Mutating a nanobody against a DUF4325 protein from Companilactobacillus

The target was a DUF4325 domain-containing protein from Companilactobacillus, possibly a single domain of the full protein. All structures and binding outcomes described here were computed, and none was measured.

Target sequence: MKKIVIQKVINNSLAVNTEQGKMVFTVINEALNHGEKITIDFTGLSTITTAFLNLSIGRLYQMNTQEELKERINVDLSTLSLYQQEKLQRVIDNVKVKIDDEKLNEG

Starting nanobody: QVQLVESGGGLVQPGRSLRLSCAASGYTNDIFIMAWYRQAPGKQRELVASILDENSINYADSVKGRFTISRDNGKNTVYLQMNSLKPEDTAVYYCNVPSKRYWGQGTQVTVSS

Residues are numbered sequentially along each chain, without antibody-specific numbering. In the starting model, the nanobody's CDR1 and CDR3 loops met a target helix carrying Gln85, Glu86, Gln89, Ile92 and Asp93. CDR2 lay along the stretch from target Lys70 to Ser78, which includes a short strand, and framework Tyr37 rested on target Leu82. Each mutant changed the nanobody and was compared with the best design so far, initially this one.

Mutant 1, p.Ser99Glu. Ser99, in CDR3, lay against target Gln89 and Arg90 and hydrogen-bonded to target Asp93. The mutant was a poorer predicted binder and was set aside. It could not be placed reliably on the target, but a longer, negative side chain near the target's Asp93 and Glu86 might bring both crowding and repulsion.

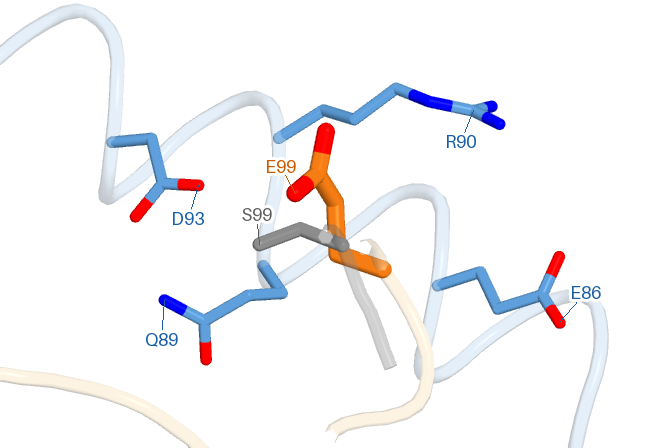
Close-up of p.Ser99Glu with target Glu86, Gln89, Arg90 and Asp93, showing the old side chain in gray, the new one in orange and target residues in blue. Each close-up shows one of several predicted models, with close polar atoms joined by dashes; a bond that most other predictions lack is treated as absent in the text.

Mutant 2, p.Asn55Gly. In CDR2, Asn55 made a hydrogen bond to the backbone of target Lys70. Glycine gave a poorer predicted binder and was not kept. The modelled position of the nanobody was uncertain, though losing the side chain, and with it that bond, is a plausible cause.

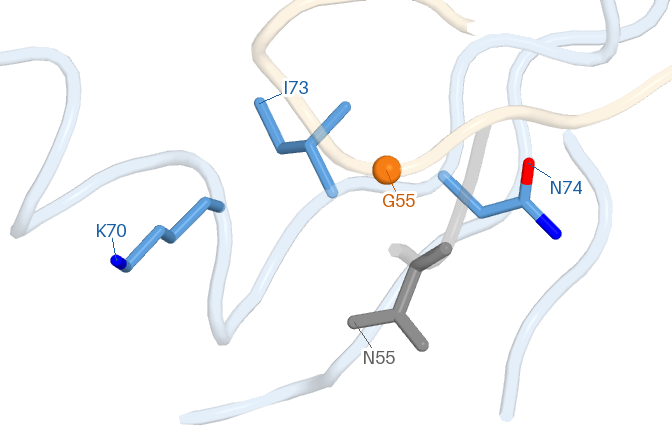
The p.Asn55Gly mutant laid onto the earlier design's pose, with target Lys70, Ile73 and Asn74.

Mutant 3, p.Asn55Leu. The same asparagine, bonded to the target's Lys70 backbone, was replaced by a nonpolar residue of similar size. This too was a poorer predicted binder and was dropped. No dependable binding geometry emerged. Since neither glycine nor leucine has a side chain that can hydrogen-bond, the polar amide probably mattered more than filling the space.

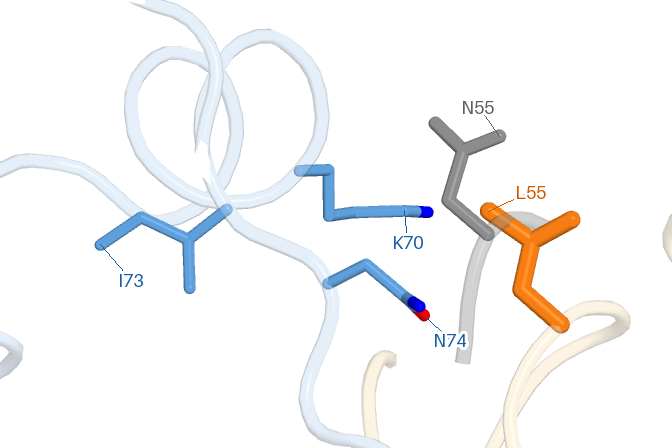
Close-up of p.Asn55Leu with target Lys70, Ile73 and Asn74.

Mutant 4, p.Leu52Tyr. Leu52 of CDR2 made a hydrophobic contact with Val75 on the target's strand. With tyrosine the nanobody was a poorer predicted binder, so leucine stayed. Its placement was too uncertain to read contacts from, but the rigid ring may have been too large for the site.

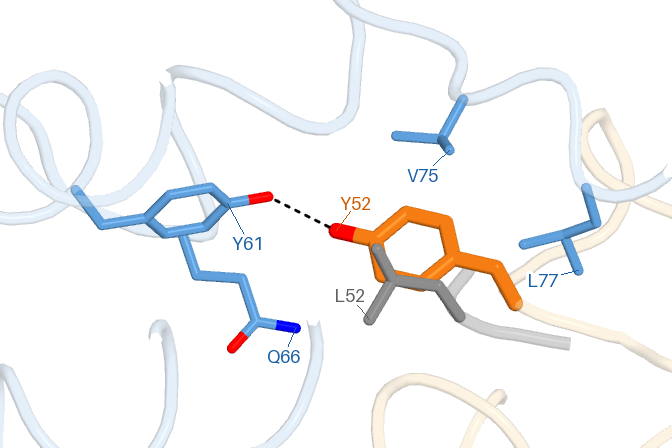
Position 52 in p.Leu52Tyr, with target Tyr61, Gln66, Val75 and Leu77.

Mutant 5, p.Phe32Thr. Phe32, in CDR1, only grazed target Gln89. The mutant was neither a better nor a poorer predicted binder, and it was not adopted. The ring may have contributed little to the interface, a tentative reading because the model did not settle on a convincing arrangement.

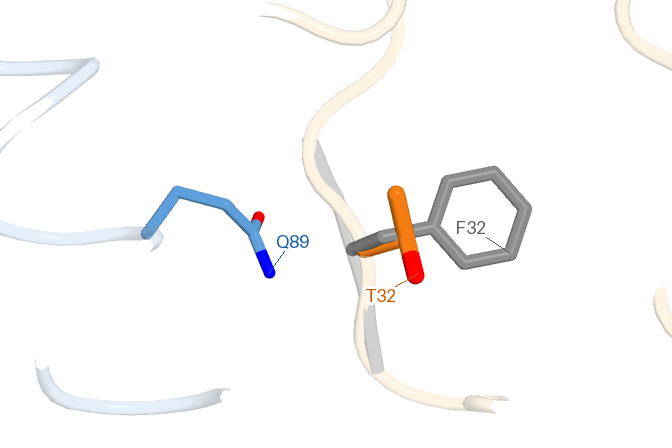
Close-up of p.Phe32Thr with target Gln89.

Mutant 6, p.Ser56His. Ser56 of CDR2 sat against target Val75 and hydrogen-bonded to its backbone. A poorer predicted binder resulted, and serine was retained. The modelled complex was unreliable. A small hydroxyl can approach a strand's backbone closely, and histidine's ring probably could not do the same.

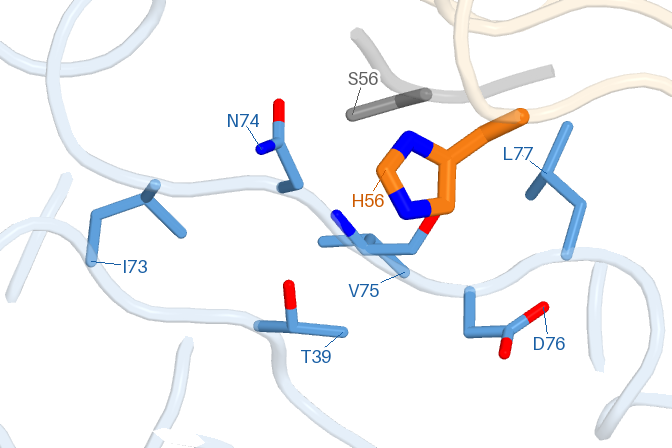
Position 56 in p.Ser56His, with target Thr39 and Ile73 through Leu77.

Mutant 7, p.Ile33Phe. Ile33, in CDR1, pressed against target Gln85 and Gln89, and its backbone hydrogen-bonded to the latter. Phenylalanine made the nanobody a poorer predicted binder and was discarded. With no trustworthy structure, one can only suggest that the ring held CDR1 too far from the helix.

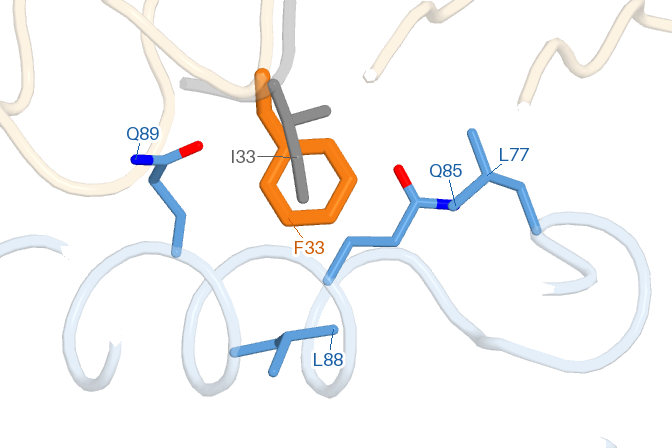
Close-up of p.Ile33Phe with target Leu77, Gln85, Leu88 and Gln89.

Mutant 8, p.Leu52Ala. The nanobody leucine that touched target Val75 was shortened to a methyl group. This was a poorer predicted binder, and it went no further. How it sat remained unclear. Alanine presumably left a gap where tyrosine had been too bulky, which would mean that the site suits a medium-sized hydrophobic residue.

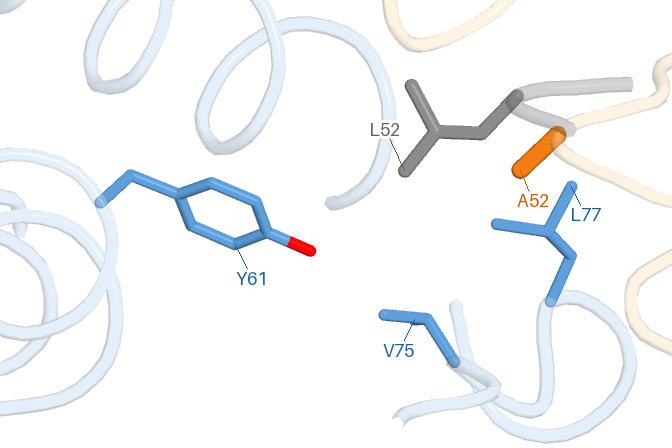
Position 52 in p.Leu52Ala, with target Tyr61, Val75 and Leu77.

Mutant 9, p.Ser99Gly. This removed the CDR3 side chain that lay against target Gln89 and Arg90 and bonded to target Asp93. The mutant was a far better predicted binder and became the best design so far. Gly99 only brushed target Glu86, but nanobody Val97 now reached target Gln89, and nanobody Ile33 exchanged its contact with target Gln85 for one with Leu77. Extra room or backbone freedom probably let the loops settle more snugly, outweighing the lost hydrogen bond.

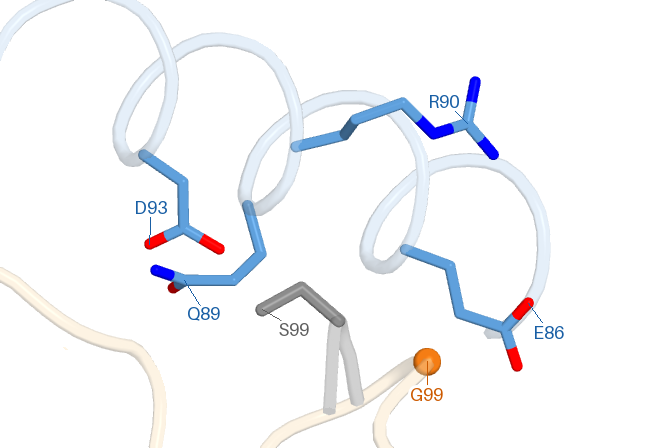
Close-up of p.Ser99Gly with target Glu86, Gln89, Arg90 and Asp93.

Mutant 10, p.Gly99Asn. The new glycine, in marginal contact with target Glu86, was given a neutral polar side chain. The result was a far poorer predicted binder, so glycine remained. The nanobody no longer had a well-defined position. Serine, glutamate and asparagine had all fared worse than glycine, suggesting a constraint of space or backbone shape more than of charge.

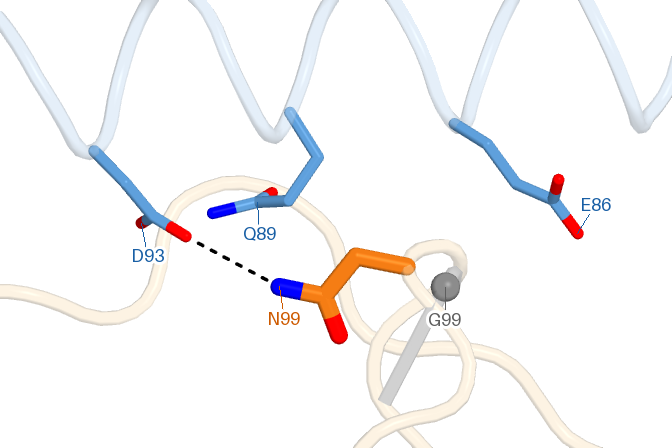
Position 99 in p.Gly99Asn, with target Glu86, Gln89 and Asp93.

Mutant 11, p.Ser50Gly. Ser50, at the start of CDR2, hydrogen-bonded to target Gln85. Removing its side chain produced a poorer predicted binder, which was set aside. Gly50 scarcely reached target Leu77, and although nanobody Pro98 gained contact with target Gln85, that apparently did not make up for the well-placed hydroxyl.

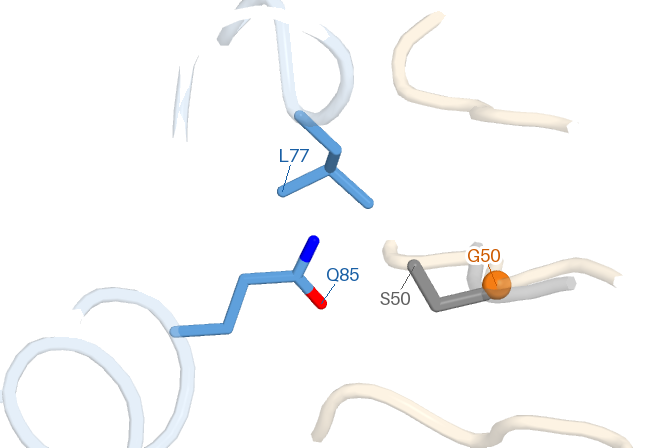
Close-up of p.Ser50Gly with target Leu77 and Gln85.

Mutant 12, p.Ile51Trp. Ile51 of CDR2 had only a glancing contact with target Leu77. The tryptophan mutant was a poorer predicted binder and was not carried forward. Despite its size, Trp51 touched that leucine just as lightly, while nanobody Ile33 shifted from target Leu77 to Leu88. The bulk may have disturbed the loops without adding useful contact.

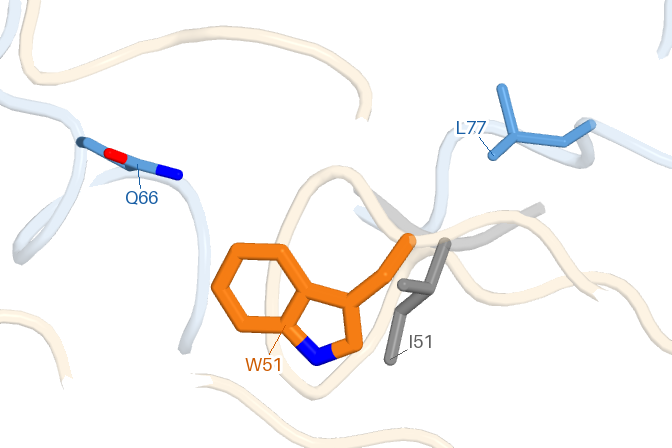
Position 51 in p.Ile51Trp, with target Gln66 and Leu77.

Mutant 13, p.Val97Ile. Val97, in CDR3, had rested on target Gln89 since Gly99 was introduced. Isoleucine gave a better predicted binder, now the best design so far, carrying p.Val97Ile/p.Ser99Gly. Ile97 kept the contact, and nanobody Ile33 gained one with target Leu88. The extra carbon may have tightened the fit against the helix. The Leu88 contact alone is an incomplete explanation, since it also appeared in mutant 12.

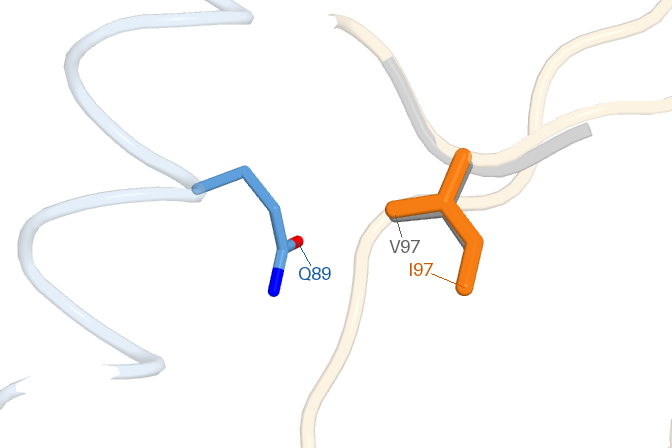
Close-up of p.Val97Ile with target Gln89.

Mutant 14, p.Asn58Gly. Asn58 of CDR2 leaned on target Leu77 and Ser78. With glycine the nanobody was a far better predicted binder, and it took over as the best design so far. Gly58 hardly touched either residue, but its neighbours did: Ile57 formed a backbone-to-backbone hydrogen bond with target Leu77, and the Tyr59 backbone bonded to target Ser78. Nanobody Pro98 also gained contact with target Gln85. The asparagine had probably acted as a spacer, keeping the two chains from pairing.

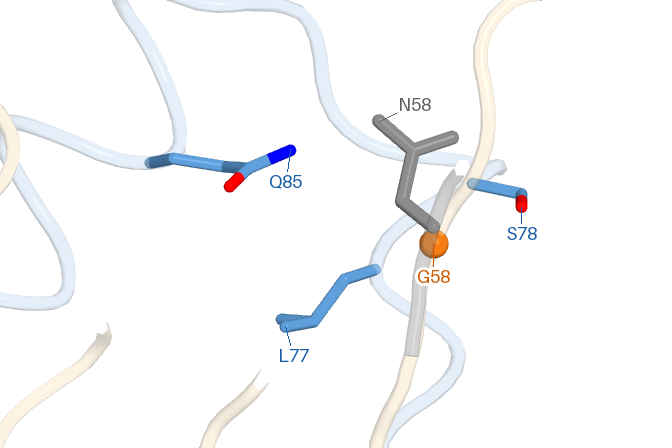
Position 58 in p.Asn58Gly, with target Leu77, Ser78 and Gln85.

Mutant 15, p.Ile57His. Nanobody Ile57 met target Leu77 through the new bond between their backbones. The mutant was about as good a predicted binder, and isoleucine was left in place. His57 made the same bond, which likely explains the tolerance, since a main-chain interaction need not depend on the side chain.

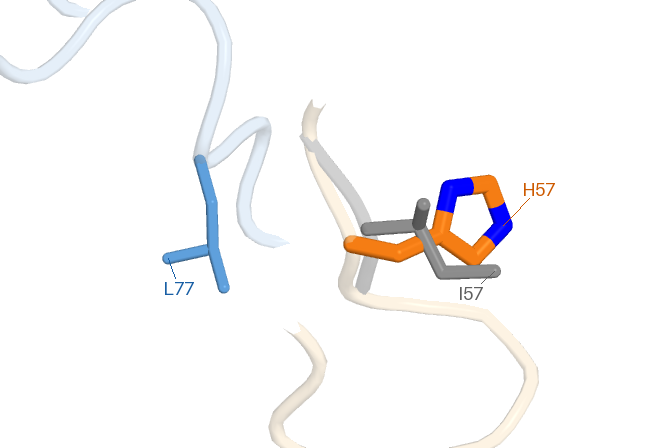
Close-up of p.Ile57His with target Leu77.

Mutant 16, p.Pro98Ser. Pro98, in CDR3, lay against target Gln85 and Glu86. Serine yielded a comparable predicted binder, so the best design so far kept its proline. Ser98 hydrogen-bonded to the backbone of target Glu86 instead, and this polar contact seems to have roughly balanced the lost packing.

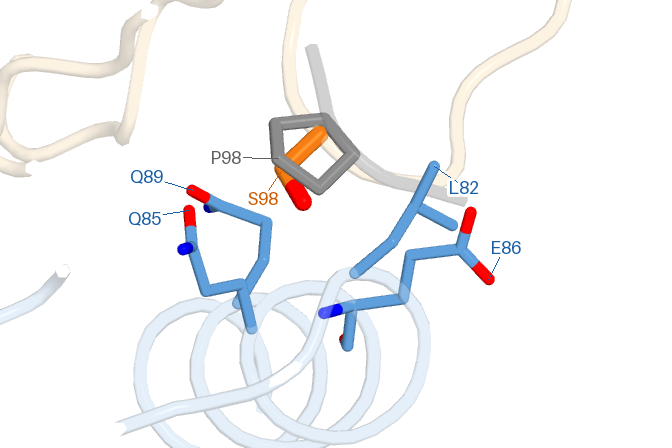
Position 98 in p.Pro98Ser, with target Leu82, Gln85, Glu86 and Gln89.

Mutant 17, p.Ile31Tyr. Ile31 of CDR1 nestled among target Tyr61, Gln66 and Ile92. Tyrosine made for a poorer predicted binder and was not retained. It still touched the target's Tyr61 and Gln66 but lost Ile92, suggesting that a compact, branched side chain fitted this largely hydrophobic patch better than a flat ring.

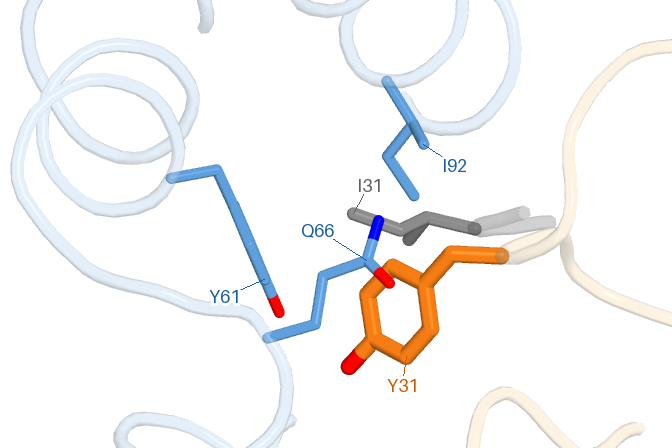
Close-up of p.Ile31Tyr with target Tyr61, Gln66 and Ile92.

Mutant 18, p.Ser50Lys. The nanobody serine bonded to target Gln85 was exchanged for a long, positive residue. This was a far poorer predicted binder, and Ser50 stayed. Lys50 hydrogen-bonded to target Gln85 and to the backbones of target Leu77 and Leu80, and lay against Leu77 and Gln85. However, the backbone bond between nanobody Ile57 and target Leu77 disappeared. Lysine probably wedged the chains apart and enclosed a charge with no acidic partner. Together with the glycine result, this points to a need for a small polar residue.

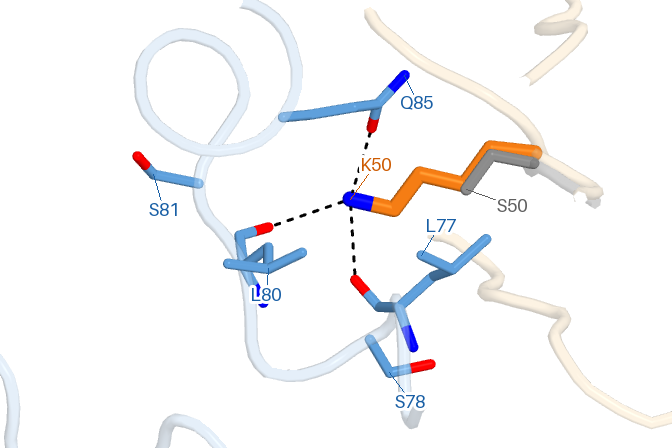
Position 50 in p.Ser50Lys, with target Leu77, Ser78, Leu80, Ser81 and Gln85.

The best design overall was mutant 14, which carried p.Asn58Gly/p.Val97Ile/p.Ser99Gly. It was a far better predicted binder than the starting nanobody, and its interface was modelled with confidence.

Final nanobody: QVQLVESGGGLVQPGRSLRLSCAASGYTNDIFIMAWYRQAPGKQRELVASILDENSIGYADSVKGRFTISRDNGKNTVYLQMNSLKPEDTAVYYCNIPGKRYWGQGTQVTVSS

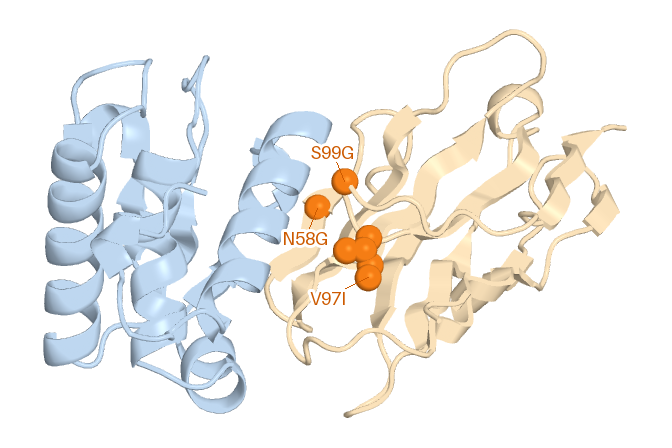
The whole final complex, with the target in pale blue, the nanobody in pale orange and side chains that differ from the start as orange spheres.

For this target, the predictions favored a close approach on both sides of the site. Along the stretch from target Lys70 to Ser78, they favored a CDR2 rich in hydrogen bonds to the target's backbone: nanobody Asn55 to Lys70, the small Ser56 to Val75, and the main chain of nanobody residue 57 to Leu77. Glycine at nanobody position 58 appeared to permit this pairing, and a small hydroxyl at position 50 suited target Gln85.

Against the helix and its neighbouring patch, the predictions favored medium-sized aliphatic side chains. In the final model, nanobody Ile31 met target Tyr61, Gln66 and Ile92, nanobody Leu52 also met Ile92, Ile33 met target Leu88, and Ile97 met target Gln89, with glycine preferred nearby at position 99. Other contacts were not tested by mutation: nanobody Tyr27, Asn29 and Lys100 engaged target Asp93, nanobody Glu54 formed a salt bridge with target Lys70, and framework Tyr37 and Leu47 covered target Leu82.

Nanobody positions 57 and 98 tolerated the substitutions tried, as did 32, with less certainty. The predictions argued against bulky rings at 31, 33, 51, 52 and 56, against lysine at 50, against trimming 50, 52 or 55, and against every side chain tried at 99. The largest predicted gains came from removing side chains that already touched the target, which apparently let their neighbours fit more closely.